# Side-chain swaps in a minibinder against a Myroides DUF4136 protein

The target is a DUF4136 domain-containing protein from Myroides.

Target sequence: MKKIYICAALGLFFASCSTEEGTKESIQDVKTVNVVGQTNWKDIIDAINSSSVTSSYNTTDEIISGVENAAFANSDFKKLDMKDYVTPTVSEVEYLLNNNEATVLGQLNYSDATNYYLNQMLVVRGPWETNPATDKGVSARDKELLTFLTYTWGPDKDWEWDKKRRVAFVKGYEDSLARAIVLSLVLEKVEKK

Starting binder: MKKLTLDEAIEKMKAIPEESPRIAEAHRDFLQAAYDDPENADAYYNVFLGKIKYIKVKDAEEQ

In silico complex, binder last:
């Protein structure tokens, strides 16, 4: 029987110290293995969301600026991986809003292994039957992404993201965690206008 | 680039045998997505193909 619920298995995987040391150069700014680093991402996202001043009358440009200003004012955000950070453009946001999630994911450059799990998140809403934490085909960096995305299913109703917001995060994460955070917040605020 | 209609995508998906539980799950996932959003059936079929490719690698590694 190969059925493993992802949430339980991911918890055990991240409680195991030093299992991710094999390819250090691909590991980004996760500060502690035994502290829920994805919880830290959640806290940073919540703080930026709370400090972003936007309204339904704002243009997409104004929403981008508002989220970015809040993000770069946050000291924890400024410590994140920002490799090659580029301000989201209106065109990028409109691309994410106007294109099917499967199309957007298909144009990204994640590995086949990572894409398998990402596509399960877009199509299947429930326990995964396989565990990305133990999949040797998934990089340590991408395991962090997949672990974080499990928090976007709840159980807190305020933290149940829709598919477009998850895809925006995933698109930004290809560049950096910082870009993932900004792009996903912009996308959500534009959707809710 | 030729985009598949819903019927074409389903026909192509059915040509791939459900040889393992993971492949059978991929078939169900495709059908759910494509029937819920038939205008994007081509995109869902492309996702399905990528899933099949990886499942075959994964199944081979676990044997």
């Amino acid at each position: 029987m190969k059925k493993i619920y992802i949430c339980a298995a991911l918890g055990l995987f991240f409680a195991s110290c030093s299992t991710e040391e094999g390819t250090k150069e691909s590991i980004q700014d996760v500060k502690t293995v035994n502290v829920v680093g994805q919880t830290n991402w959640k806290d940073i996202i919540d703080a930026i969301n709370s400090s972003s001043v936007t309204s339904s009358y704002n243009t997409t440009d104004e929403i981008i600026s508002g989220v970015e200003n809040a993000a770069f004012a946050n000291s924890d955000f400024k410590k994140l991986d920002m490799k090659d950070y580029v301000t989201p453009t209106v065109s990028e946001v409109e691309y994410l809003l106007n294109n099917n999630e499967a199309t957007v994911l298909g144009q990204l450059n994640y590995s086949d292994a990572t894409n398998y799990y990402l596509n399960q998140m877009l199509v299947v809403r429930g326990p995964w039957e396989t565990n990305p934490a133990t999949d040797k085909g998934v990089s340590a960096r991408d395991k962090e992404l997949l672990t974080f995305l499990t928090y976007t299913w709840g159980p807190d109703k305020d933290w149940e993201w829709d598919k477009k917001r998850r895809v925006a995060f995933v698109k930004g994460y290809e560049d950096s965690l910082a870009r993932a955070i900004v792009l996903s917040l912009v996308l959500e605020k534009v959707e809710k206008k | 680039m030729k985009k598949l209609t819903l019927d074409e995508a389903i026909e192509k998906m059915k040509a791939i045998p459900e040889e393992s539980p993971r492949i059978a799950e991929a078939h169900r996932d495709f059908l759910q997505a494509a029937y819920d959003d038939p205008e994007n059936a081509d995109a869902y079929y492309n996702v399905f193909l990528g899933k099949i490719k990886y499942i075959k690698v994964k199944d081979a590694e676990e044997q």

All structures and binding changes described here are computed predictions, not measurements.

## Helices 2 and 3 opposite the target's acidic residues

The first candidate carries K53R in binder helix 3, and the predicted effect on binding is unfavorable. K53 lies against target D112 and forms a salt bridge with it. Arginine keeps the charge, yet the variant cannot be placed reliably, so charge alone is apparently not enough. The start remains the working design.

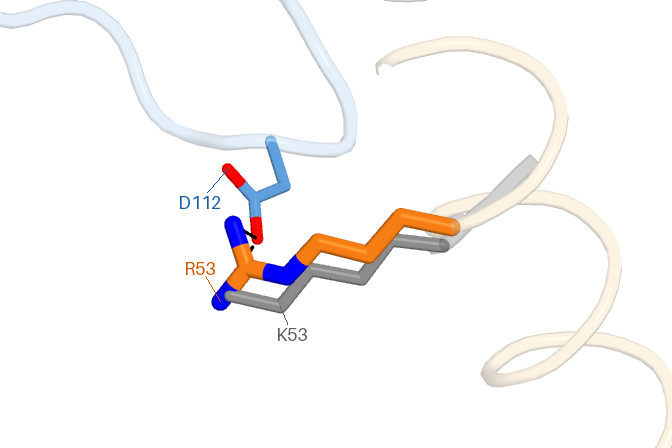
K53R beside target D112, with the old side chain in gray, the new one in orange and the target in blue. Only one of the repeated predictions is pictured each time, with dashes for its possible hydrogen bonds; some don't hold up in repeat predictions, and the text doesn't count them.

Versus the working design, E25F in helix 2 is predicted to bind about equally well. Phenylalanine removes a negative charge near target E129 but finds no steady partner. The binder also shifts, and its D29 leaves target V124, which may cancel any relief from repulsion. The swap is not kept.

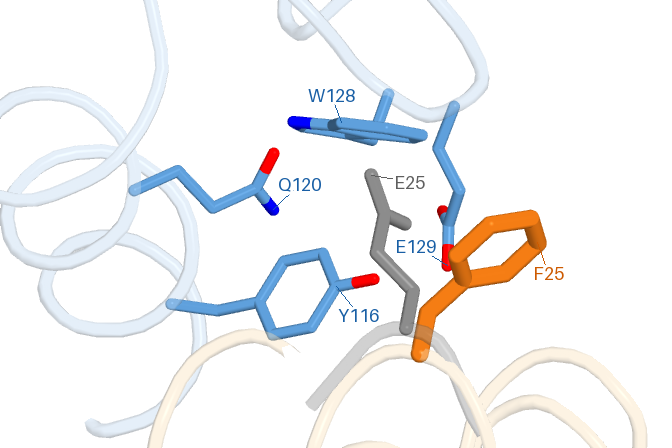
E25F with target Y116, Q120, W128 and E129.

With Y54I in helix 3, modelled binding is far weaker. The tyrosine rests against target D112, A113 and Y116 and hydrogen-bonds to D135. The variant has no dependable pose, plausibly because a short, branched side chain supplies neither the broad ring nor the hydroxyl.

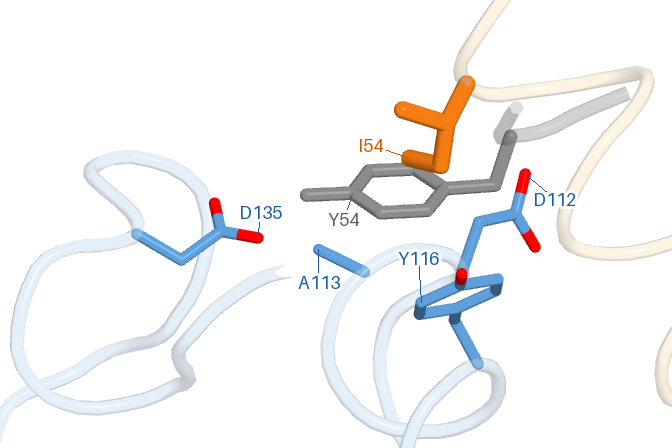
Y54I with target D112, A113, Y116 and D135.

## Helix 3 around target A102

For V47H, the computed outcome is strongly negative. Binder V47 sits against target A102 and N119, and histidine leaves the binding mode uncertain. A polar ring may be a poor match for a spot that an aliphatic group fills.

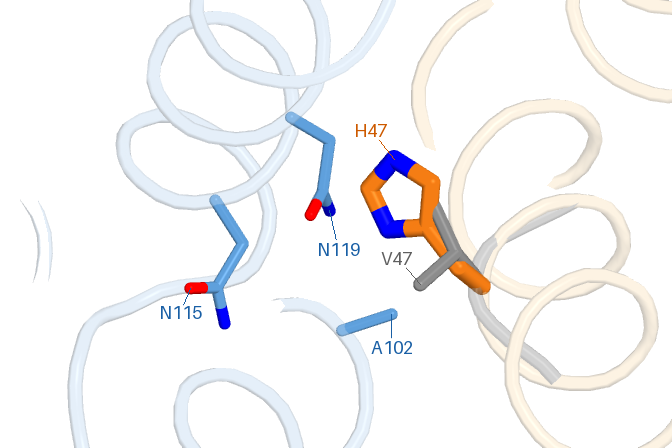
V47H overlaid on the working design's pose, with target A102, N115 and N119.

Looking at V47A, the predicted verdict is also strongly unfavorable. No trustworthy pose emerges, but alanine is probably too short to maintain valine's contacts with target A102 and N119.

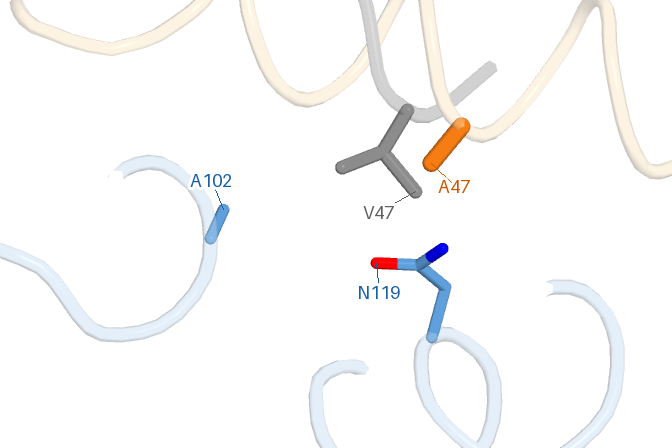
V47A with target A102 and N119.

Against the working design, Y44D is expected to bind far worse. Binder Y44 hydrogen-bonds to target N100 and covers A102. Aspartate gives no reliable placement; the likely cost is trading a large ring for a short, charged group that prefers water.

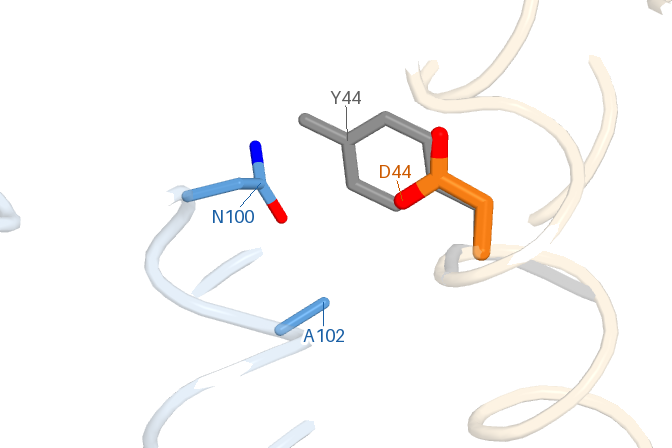
Y44D overlaid on the working design's pose, with target N100 and A102.

The Y44M candidate is predicted to bind less strongly than the working design. Its pose is uncertain too, although the penalty is smaller than for aspartate. Methionine may preserve some hydrophobic cover over target A102 without matching the ring's shape.

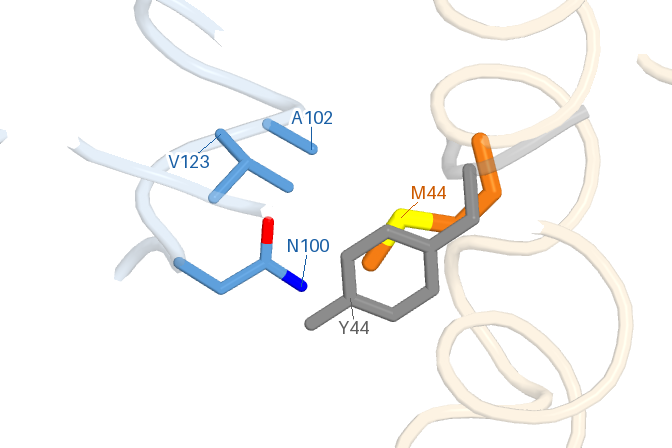
Y44M with target N100, A102 and V123.

Pairing V47L with K58L, both in helix 3, gives a negative computed outcome. One swap enlarges the side chain facing target A102 and N119, while the other removes a salt bridge to target D135. Without a credible pose, the contacts cannot tell us which matters.

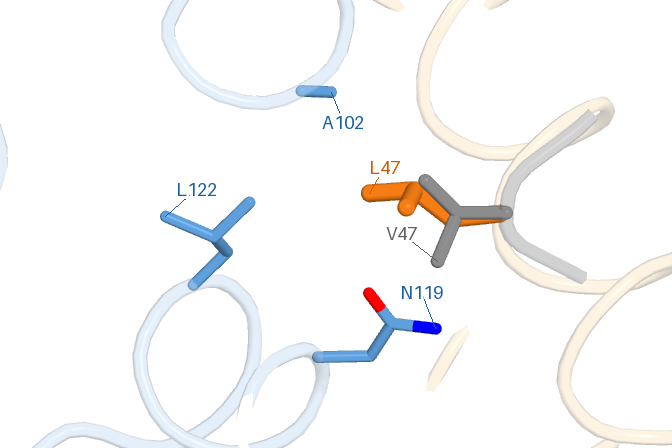
V47L from the V47L/K58L candidate, with target A102, N119 and L122.

For E25D together with V47Y, the prediction is strongly unfavorable. Aspartate retains the negative charge that sat near target E129, and tyrosine may crowd target A102 and N119. The complex is too uncertain to confirm either idea, and neither swap is tested alone.

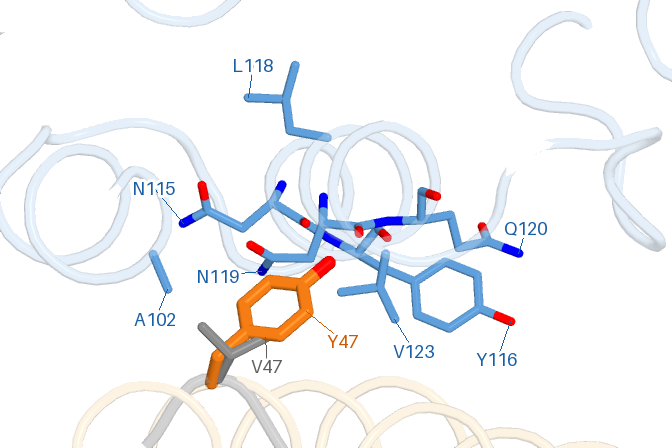
V47Y overlaid on the working design's pose, with target A102, N115, Y116, L118, N119, Q120 and V123.

Compared with the working design, still the starting sequence, Y44S is modelled to bind far worse. The binder finds no convincing placement. Serine has a hydroxyl, but presumably lacks both the reach to target N100 and the surface to cover A102.

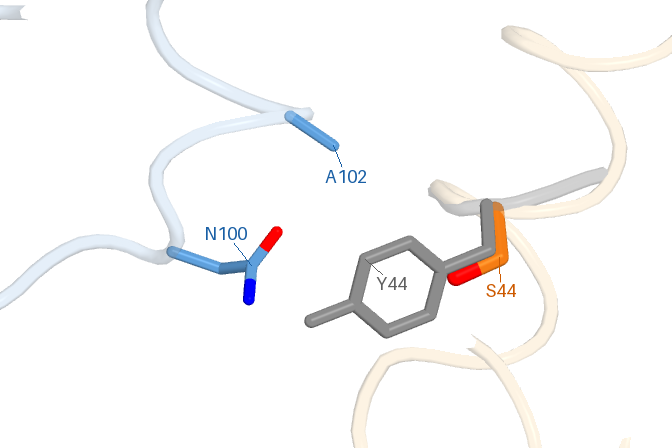
Y44S overlaid on the working design's pose, with target N100 and A102.

The candidate combining E25N and V47L is predicted to bind more strongly. Binder N25 hydrogen-bonds to target E129, replacing a like-charge pairing, while L47 keeps the contacts with target A102 and N119 and extends to V123. Both changes make chemical sense, though neither is isolated here. The pair is carried forward as the working design.

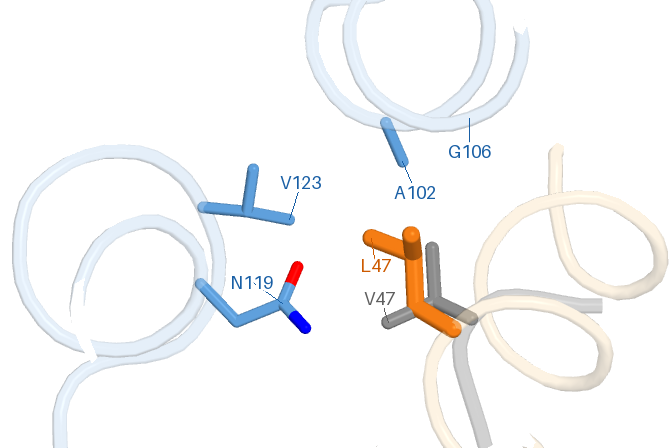
V47L from the E25N/V47L candidate, with target A102, G106, N119 and V123.

## Helix 3 along target Y116

Adding K58L to this design gives a positive computed outcome, and the swap is kept. Here K58 only grazes target D135, whereas leucine settles against the ring of target Y116, apparently a better use of the position. Binder D29 gains contact with target V123, and binder Y54 with target D135. In exchange, binder N25 loses its hydrogen bond, and Y44 and L47 leave target V123. The earlier V47L/K58L candidate differs from this one only in having E25, so asparagine evidently matters in this combination, even without that bond.

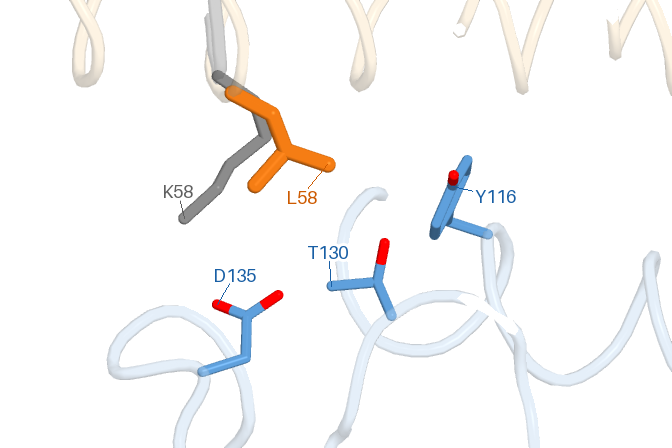
K58L with target Y116, T130 and D135.

Looking at N40S, in the loop before helix 3, together with L58M, the predicted verdict is strongly unfavorable. Serine retains little of the asparagine's contact with target N100, methionine still meets target Y116, and binder K51 loses touch with target N119. These modest changes do not fully explain so large a drop, and neither swap can be singled out. Both are dropped.

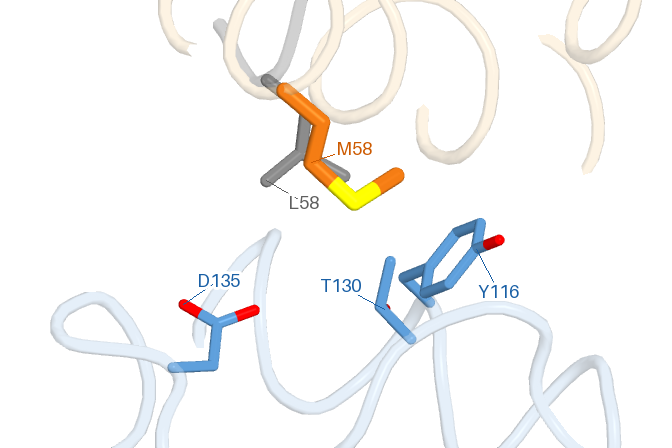
L58M from the N40S/L58M candidate, with target Y116, T130 and D135.

Versus the working design, K51T is predicted to bind far better. Lysine simply leans on target N119; threonine hydrogen-bonds to it and fits against target Y116. The backbone of binder L47 also gains a hydrogen bond to N119, and binder F30 and Y44 both pick up target V123. A compact side chain offering a methyl and a hydroxyl seems to let both helices seat more closely. T51 joins the working design.

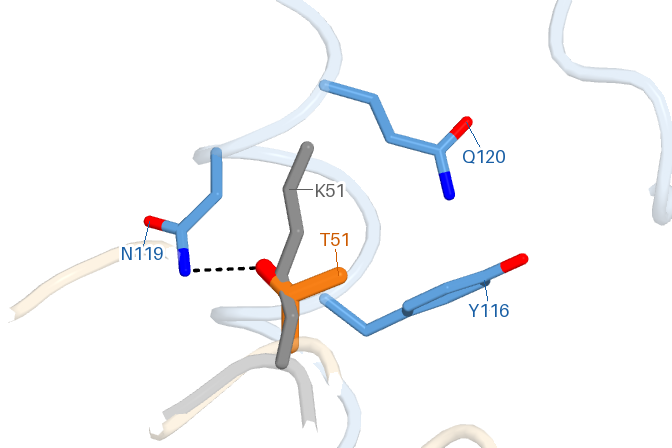
K51T with target Y116, N119 and Q120.

## The two ends of helix 3

With A43N, near the start of the helix, modelled binding is weaker. Asparagine keeps alanine's contacts with target A102 and T103 and even adds a hydrogen bond to T103, so the contacts do not explain the loss. Perhaps partly burying an amide costs more than the bond returns. A43 stays.

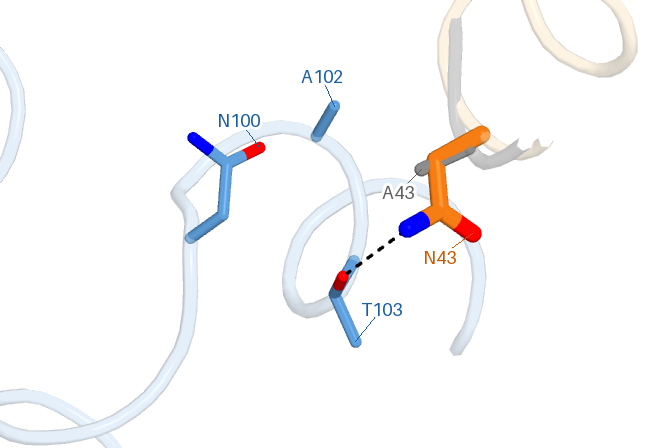
A43N with target N100, A102 and T103.

For Y44F, the computed outcome is essentially flat. In the working design, Y44 lies against target A102 and V123 and no longer hydrogen-bonds to N100. Phenylalanine makes the same contacts, suggesting that the ring does the work and the hydroxyl is dispensable. Tyrosine is retained.

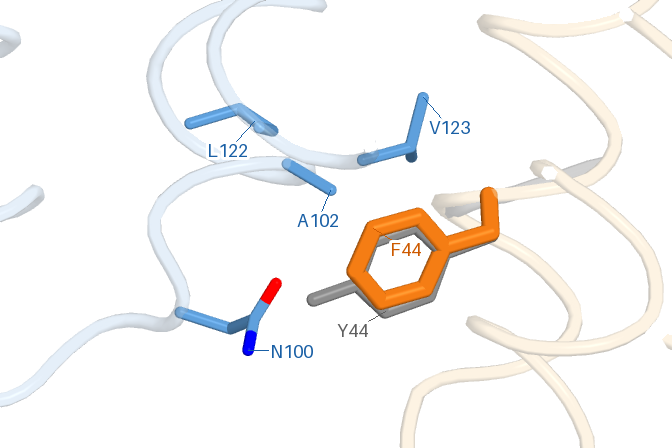
Y44F with target N100, A102, L122 and V123.

Turning to Y54E, toward the helix's other end, the predicted verdict is unfavorable. Glutamate still touches target D112, A113 and Y116, but loses both the packing and the hydrogen bond with D135. It also brings a negative charge near two target aspartates, which probably adds to the cost. The swap is set aside.

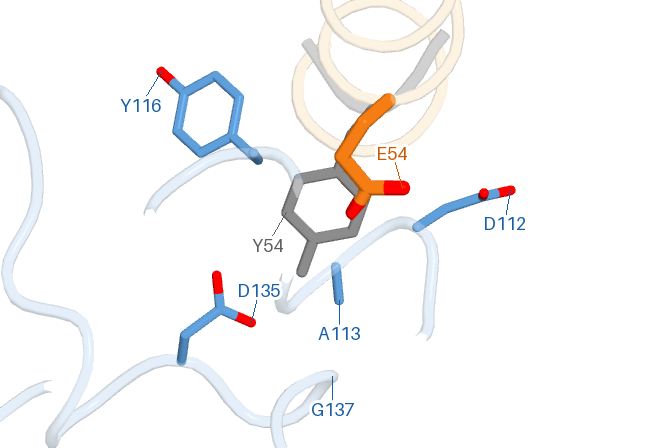
Y54E with target D112, A113, Y116, D135 and G137.

Relative to the working design, Y44R is expected to bind worse. Arginine holds on to target A102 but gives up V123 and puts a positive charge near target K163. Binder F30 and A33 lose V123 as well, so the ring may help organize that whole hydrophobic cluster. Y44 stays.

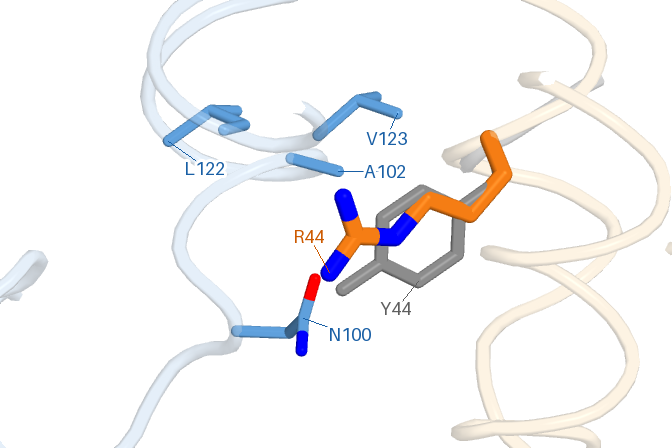
Y44R with target N100, A102, L122 and V123.

## The whole interface

The best design of the series carries E25N, V47L, K51T and K58L. It is predicted to bind far better than the start, and its interface is modelled with confidence.

Final binder: MKKLTLDEAIEKMKAIPEESPRIANAHRDFLQAAYDDPENADAYYNLFLGTIKYIKVLDAEEQ

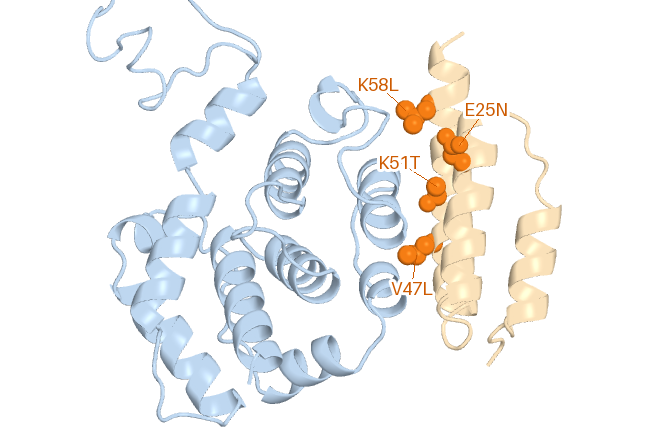
The final complex, with the target in pale blue, the binder in pale orange and the side chains that differ from the start as orange spheres.

The predictions favor a binder whose helix 3 carries most of the interface. Around target A102, N119 and V123, they prefer a small residue at binder position 43, tyrosine or phenylalanine at 44, and a medium aliphatic side chain such as leucine at 47. Around target Y116, they favor a cluster of binder T51, Y54, I55 and L58, with T51 hydrogen-bonding to target N119 and Y54 to target D135.

At the edges, the favored design has a neutral, polar asparagine at 25 facing target E129, and lysine rather than arginine at 53 facing target D112. Binder D29, F30 and A33 cover target V123, and binder D37 and N40 meet target N100, though none of these five is varied alone.

The predictions argue against losing the ring at 44 or 54, putting alanine or a polar ring at 47, keeping a long lysine at 51, and placing like charges near target E129, D112, D135 or K163. An added hydrogen bond is no guarantee of better predicted binding, as binder position 43 shows: the side chain's size and polarity also have to suit the site.